Designing a minibinder against FabZ

FabZ, or 3-hydroxyacyl-[acyl-carrier-protein] dehydratase, is an enzyme of bacterial fatty acid synthesis. The site considered here spans a helix, neighboring strands with accessible backbone, and the surrounding loops.

Target sequence: MSEPYDIARVLEALPHRYPLLLVDRVAELEKGKRIRAIKAVTMNEQFFQGHFPGRPIMPGVLQIEALAQASGILGIETLDLAGTGKLVYFMAIESAKFRAPVEPGCLLELESEFVQQRSKICKFACKASVEGKVTCEVGITAMIADS

Starting binder, 94 residues: HHHDDDKELDKLLKEFGKDFEKKLKEFKKNLPPNAFLEFQQVQFKAYQKFVKKFPKGGLGSLKSSSKFQRLLKVLSKYEKKLQKILEEAKKKKQ

Predicted structure:
């Protein structure tokens, strides 16, 4: 039996707060391997301000930020960093492909795989999706460092 | 210095604006079927440069948060312009 990884636990793992926190909960987590997290994308998001006559679409950059936060949780849990004073700092975005738009009224699934660690450097292979359709793929390089 | 960071950010955002305007002018002349996704790729390259210059921008600094919010404003401005181009193209097909 596993305990839910709800918003309270996300707030313990990540330092991000409104309006920069982009993970609502974790649906699956396998330490050392993968995470699947959830972002509910609503019309009330700050990043939809001023999109009145147009079609509101989540900026692709924010999909990458959400994936980076999910990767951060995976890194913290995999490396037991909670309470250690160490953080995951994102150093590089290796590539990105945007395959479909993300509109309000959906659950954005944020998946990240732990690819490798060499010393303080971690690499993640990430994808975002809505109802099984991939919206973004990206590779992320991060560093473990003292805060 | 705070002023040095602001000046560097101002210069970077102006460069991004020029890049975005150039791509939108290309779209006005010849709108590809995947224009939205292509534009997100252009914005990704801008974001990649931003992260390189301000490496704490994605995780948790008040200073990085302010700079990131300014970037988002620029991205939003040009997304609005893209939407106008897409709407005009829809009208021409009618």
């Amino acid at each position: 039996m596993s305990e839910p990884y709800d918003i309270a636990r996300v707030l313990e793992a990540l330092p991000h707060r409104y309006p920069l926190l982009l993970v609502d909960r974790v649906a699956e987590l396998e330490k050392g391997k993968r995470i699947r997290a959830i972002k509910a994308v609503t019309m009330n998001e700050q990043f939809f301000q001023g999109h009145f006559p147009g079609r509101p679409i989540m900026p692709g950059v924010l999909q990458i930020e959400a994936l980076a936060q999910a990767s951060g949780i995976l890194g913290i849990e995999t490396l037991d960093l909670a309470g250690t004073g160490k953080l995951v700092y994102f150093m590089a975005i290796e590539s990105a492909k945007f395959r479909a738009p993300v509109e309000p009224g959906c659950l954005l699934e944020l998946e990240s795989e732990f690819v490798q660690q060499r010393s303080k450097i971690c690499k993640f292979a990430c994808k975002a999706s809505v109802e099984g359709k991939v919206t973004c793929e990206v590779g992320i390089t991060a560093m473990i460092a003292d805060s | 210095h705070h002023h040095d960071d602001d000046k560097e950010l101002d210069k970077l955002l102006k460069e991004f604006g020029k890049d975005f305007e150039k791509k939108l002018k290309e779209f006005k002349k010849n709108l590809p079927p995947n224009a939205f996704l292509e534009f997100q790729q252009v914005q990704f390259k801008a974001y990649q440069k931003f992260v390189k210059k301000f490496p704490k921008g994605g995780l948790g600094s008040l200073k990085s948060s302010s700079k990131f919010q300014r970037l988002l404003k620029v991205l939003s401005k040009y997304e609005k312009k893209l939407q106008k181009i897409l709407e005009e193209a829809k009208k021409k097909k009618q």

Every structure and binding outcome below is a computational prediction, not a measurement. Each variant makes one substitution in the binder and is compared with the parent, the best design so far.

1. Q: Leucine 72, in the binder's third helix, rests against target Leu62. Is changing it to glycine beneficial, detrimental or neutral? A: Detrimental, by prediction. Gly72 makes no lasting contact, and binder Phe68 loses target Val61 and Glu65. Glycine probably leaves a hydrophobic gap and may loosen the helix.

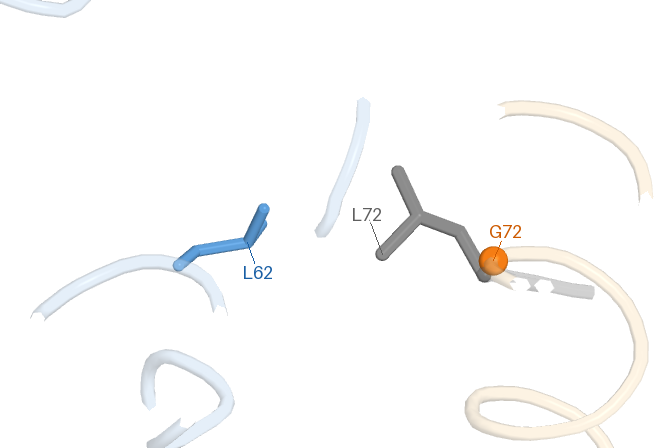
Leucine 72 to glycine beside target Leu62, with the old side chain gray, the new residue orange and the target blue. In every panel, a dashed line is a polar contact in that particular model; the description keeps to bonds found in a majority of the models.

2. Q: Does lysine 18 to aspartate, at a first-helix position with no stable target contact, reduce binding? A: No, predicted binding holds. Asp18 also stays off the target, which may be why the charge reversal is tolerated. Binder Glu87 picks up target Pro53, but a tie leaves the parent in place.

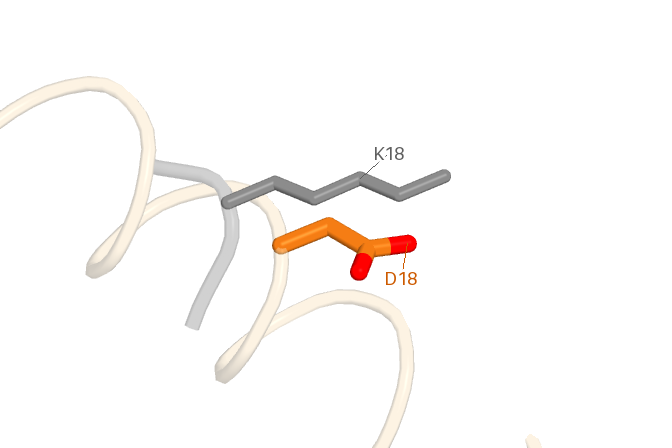
Lysine 18 to aspartate, with no target residue close enough to draw.

3. Q: Third-helix phenylalanine 68 touches target Leu20, Val61, Leu62 and Glu65. What does changing it to tyrosine do to affinity? A: It lowers predicted affinity. Tyr68 keeps the other partners but loses Val61, suggesting that the added hydroxyl fits poorly in this largely nonpolar patch.

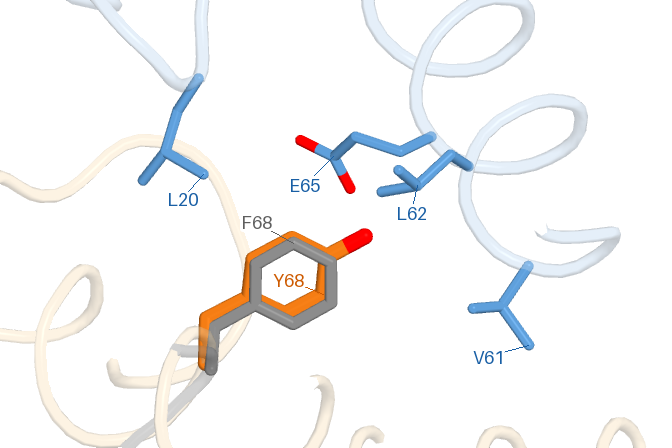
Phenylalanine 68 to tyrosine, with target Leu20, Val61, Leu62 and Glu65.

4. Q: Second-helix Gln48 hydrogen-bonds to the backbone of target Ile93. Would glutamine 48 to phenylalanine outcompete the parent? A: No, it is expected to lose. The ring touches Ile93 but cannot supply the hydrogen bond, a loss that new contacts from binder Leu59 and Gly60 apparently fail to offset.

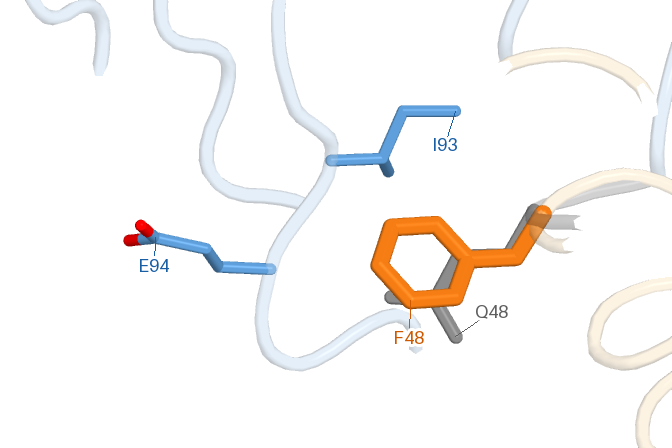
Glutamine 48 to phenylalanine, with target Ile93 and Glu94.

5. Q: Binder Pro55, in a loop, grazes target Phe90. Is proline 55 to isoleucine beneficial, detrimental or neutral? A: Detrimental, as modelled. Ile55 reaches target Met91, but binder Phe44 and Tyr47 lose target Ile64, and Tyr47 loses its bond to target Glu65. Proline's rigidity may help position the preceding helix.

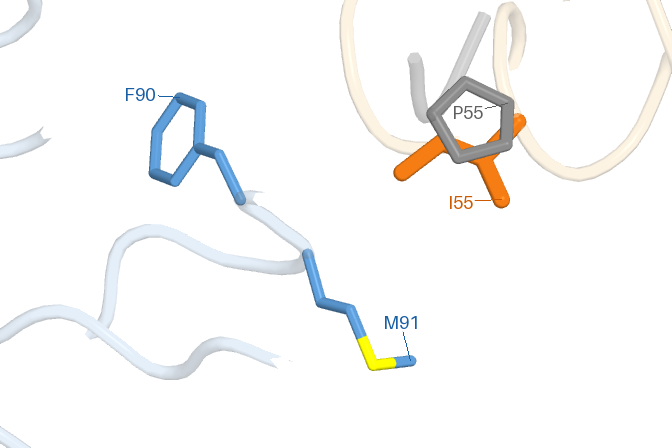
Proline 55 to isoleucine, with target Phe90 and Met91.

6. Q: Second-helix Leu37 lies against target Phe98, Arg99 and Ala100. Does leucine 37 to methionine reduce binding? A: No, computed binding holds. Met37 keeps those partners and adds target Pro101, so one medium-sized hydrophobic side chain seems to serve as well as the other.

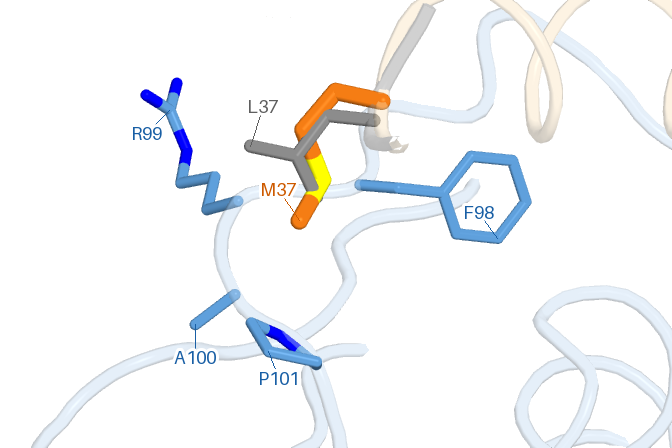
Leucine 37 to methionine, with target Phe98, Arg99, Ala100 and Pro101.

7. Q: Second-helix Tyr47 contacts target Val61, Ile64 and Ile93 and hydrogen-bonds to Glu65. What does tyrosine 47 to glutamate do to affinity? A: It lowers predicted affinity sharply. No reliable bound structure emerges. A likely cause is that a negative charge replaces the ring, among nonpolar residues and beside the target's acidic Glu65.

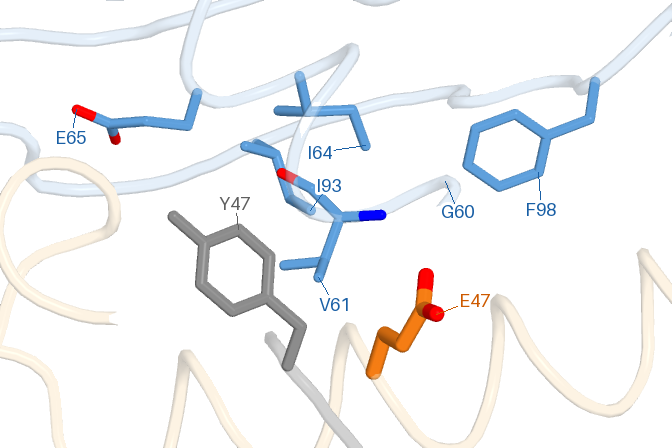
Tyrosine 47 to glutamate, with target residues including Val61, Ile64, Glu65 and Ile93.

8. Q: Binder Gly57 sits in a loop without a persistent target contact. Would glycine 57 to valine outcompete the parent? A: Probably not; they are predicted to be evenly matched. Val57 finds no partner either, so its extra bulk appears to go unused.

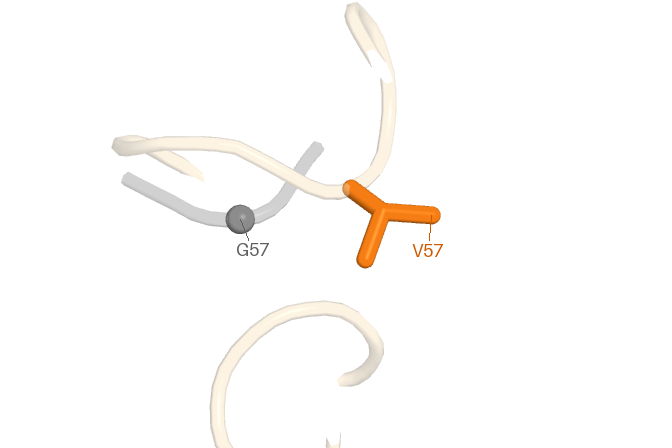
Glycine 57 to valine, with no target residue close enough to draw.

9. Q: Third-helix Gln69 only brushes target Pro19, Leu20 and Gln46. Is glutamine 69 to leucine beneficial, detrimental or neutral? A: Neutral, by prediction. Leu69 settles against target Leu20, but this nonpolar contact may be too peripheral to matter.

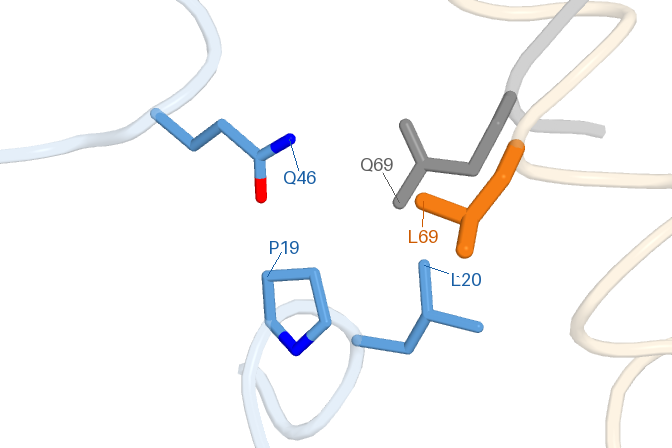
Glutamine 69 to leucine, with target Pro19, Leu20 and Gln46.

10. Q: Second-helix Phe44 nestles among target Ile64, Ile93, Ser95, Ala96 and Phe98. Does phenylalanine 44 to aspartate reduce binding? A: Yes, predicted binding falls steeply. The binder can no longer be placed with confidence. Aspartate would probably underfill this hydrophobic pocket while burying a charge in it.

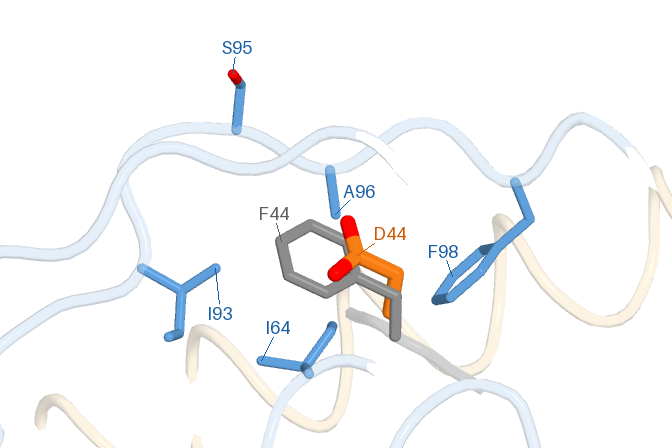
Phenylalanine 44 to aspartate, with target Ile64, Ile93, Ser95, Ala96 and Phe98.

11. Q: Second-helix Val51 touches target Ile93. What does valine 51 to phenylalanine do to affinity? A: It leaves computed affinity about the same. The ring spreads across target Phe90 through Ile93, but binder Tyr47 loses its hydrogen bond to target Glu65, and binder Phe68 its contact there. The gains and losses may cancel.

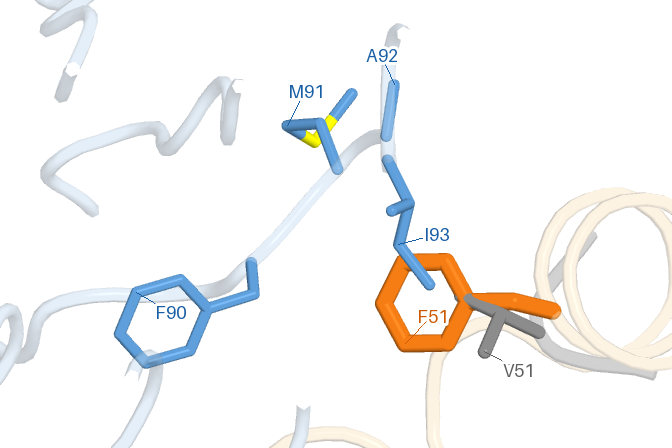
Valine 51 to phenylalanine, with target Phe90, Met91, Ala92 and Ile93.

12. Q: Would glutamine 48 to arginine, replacing the side chain bonded to target Ile93, outcompete the parent? A: Probably not; the modelled pair look evenly matched. Arg48 bonds to the backbone of both target Ile93 and Glu94. Together with the phenylalanine result, this suggests that position 48 needs a hydrogen-bond donor.

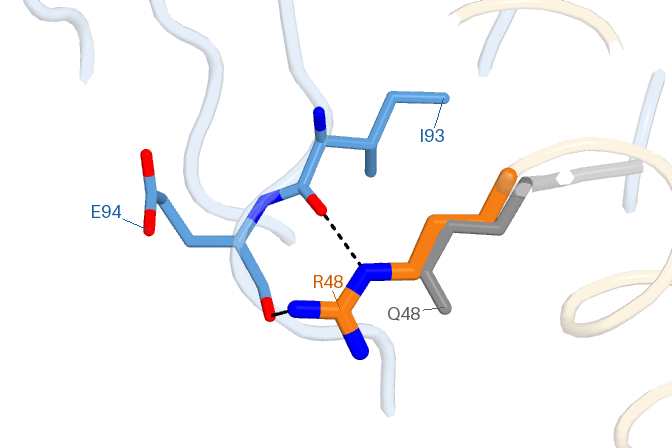
Glutamine 48 to arginine, with target Ile93 and Glu94.

13. Q: Is phenylalanine 44 to threonine, in the pocket lined by target Ile64, Ile93 and Phe98, beneficial, detrimental or neutral? A: Detrimental in the prediction, though less so than aspartate. Thr44 reaches only target Ile64 and Ala96, and binder Phe68 loses target Val61. Even without a charge, a small side chain seems inadequate here.

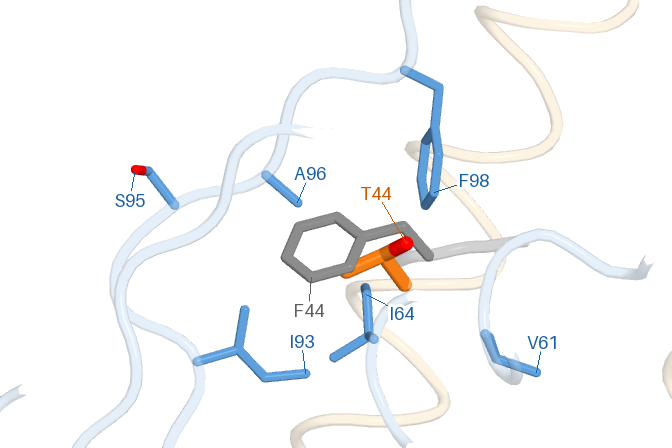
Phenylalanine 44 to threonine, with target residues including Ile64, Ile93, Ala96 and Phe98.

14. Q: Third-helix Glu79 makes glancing contact with target His51 and Pro59. Does glutamate 79 to glutamine reduce binding? A: No, it increases predicted binding, and this variant becomes the parent. Gln79 hydrogen-bonds to the backbone of target Ile57, plausibly because its amide can donate a hydrogen where a carboxylate cannot. Nearby, binder Lys80 gains target Phe52, while binder Gln83 and Lys84 engage target Pro53.

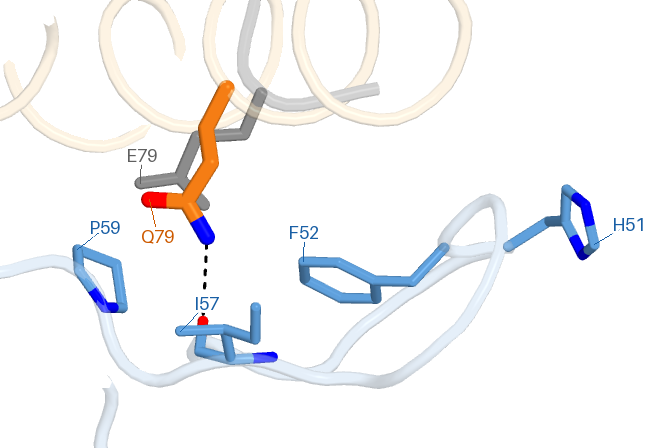
Glutamate 79 to glutamine, with target His51, Phe52, Ile57 and Pro59.

15. Q: Third-helix Lys80 now bonds to the backbone of target Gln49 and lies along His51, Phe52 and Pro53. What does lysine 80 to alanine do to affinity? A: It lowers modelled affinity. Ala80 only skims Phe52, and binder Gln79 and Gln83 lose their bonds to target Ile57 and Pro53, respectively. The long lysine appears to brace its neighbors against this loop.

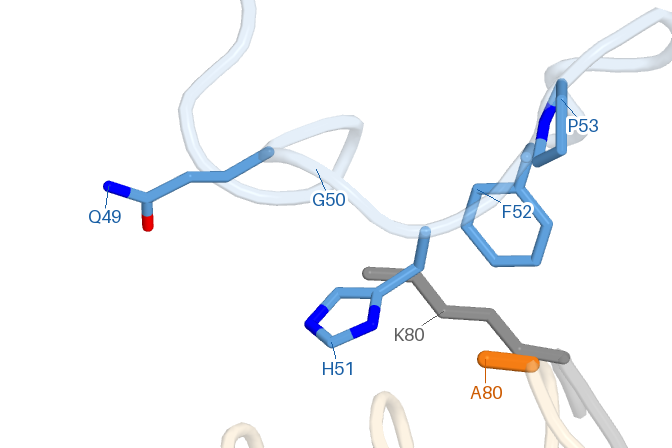
Lysine 80 to alanine, with target Gln49 through Pro53.

16. Q: Binder Ser64 is a loop residue with no sustained target contact. Would serine 64 to asparagine outcompete the parent? A: Yes, it is predicted to, and it becomes the parent, retaining Gln79. Asn64 has no stable contact itself. However, binder Lys56 gains a salt bridge to target Glu65 and touches target Phe90, while binder Gly57 pairs backbone to backbone with Phe90. Binder Leu59 gives up Glu65. The benefit looks indirect, perhaps through a change in loop shape.

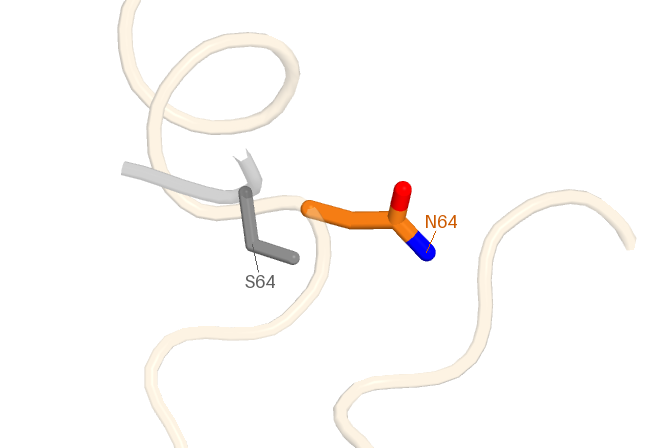
Serine 64 to asparagine, with no target residue close enough to draw.

17. Q: In this parent, Lys80 still bonds to target Gln49 and touches Phe52 and Pro53. Does lysine 80 to alanine reduce binding here? A: Yes, and the predicted drop is large. Ala80 keeps only Phe52. Farther away, binder Lys56 and Gly57 lose target Phe90, and binder Leu59 loses target Val88. These losses may account for the greater cost, though the contacts do not show how the effect travels.

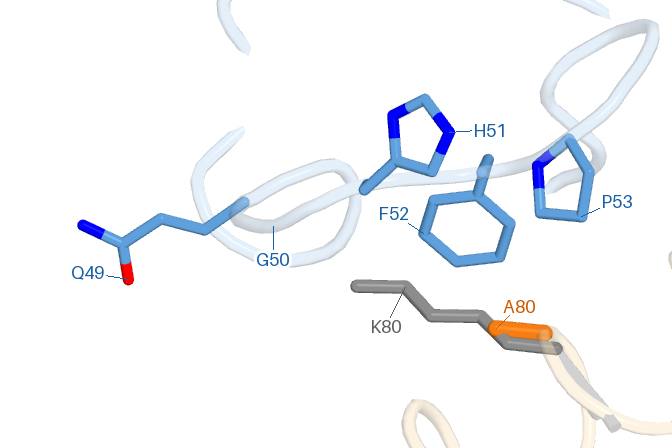
Lysine 80 to alanine, beside target Gln49, Gly50, His51, Phe52 and Pro53.

18. Q: Binder Gln79 bonds to the backbone of target Ile57. Does glutamine 79 to glutamate, restoring the starting residue, reduce binding? A: Yes, it reduces computed binding. Glu79 merely grazes target His51, and binder Lys80 and Gln83 lose their bonds to target Gln49 and Pro53, respectively. The amide seems to matter with Asn64 present too.

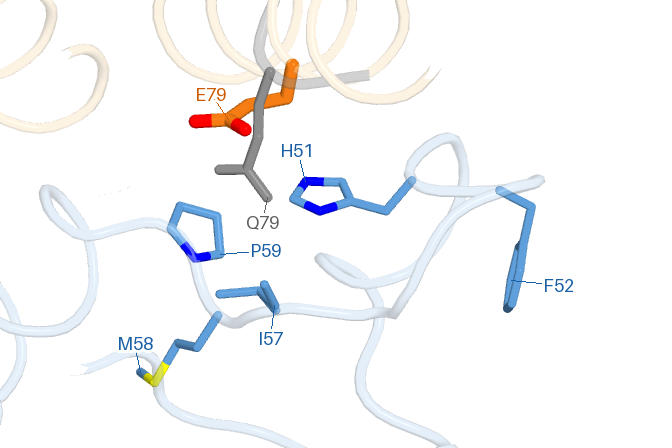
Glutamine 79 to glutamate, with target His51, Phe52, Ile57, Met58 and Pro59.

The best design carries two substitutions, glutamate 79 to glutamine and serine 64 to asparagine. It is predicted to bind far better than the starting design, with a confidently modelled interface.

Final sequence: HHHDDDKELDKLLKEFGKDFEKKLKEFKKNLPPNAFLEFQQVQFKAYQKFVKKFPKGGLGSLKNSSKFQRLLKVLSKYQKKLQKILEEAKKKKQ

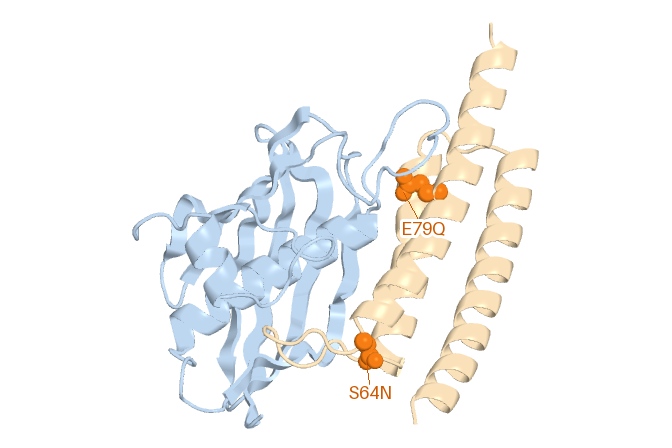
The final complex, with the target pale blue, the binder pale orange, and the side chains of binder Asn64 and Gln79 as orange spheres.

So what does FabZ want from a binder? The predictions favor a hydrophobic center built on binder Phe44, Tyr47, Phe68 and Leu72, covering target Val61, Leu62, Ile64, Ile93 and Phe98. Tyr47's ring may matter more than its hydrogen bond, which the final design lacks. Binder position 37 accepts leucine or methionine.

Around that center, they favor hydrogen bonds to the target's backbone: glutamine or arginine at binder position 48 for the strand, and Gln79, Lys80 and Gln83 for the target loop running from Gln49 to Ile57. In the binder's own loop, they favor keeping Pro55 and adding Asn64, with which Lys56 and Gly57 engage target Phe90.

The predictions argue against acidic residues at binder positions 44, 47 and 79, small side chains at 44, 72 and 80, a hydroxyl on the ring at 68, and loss of the donor at 48. Extra hydrophobic bulk at 51, 57 or 69 brings no predicted gain.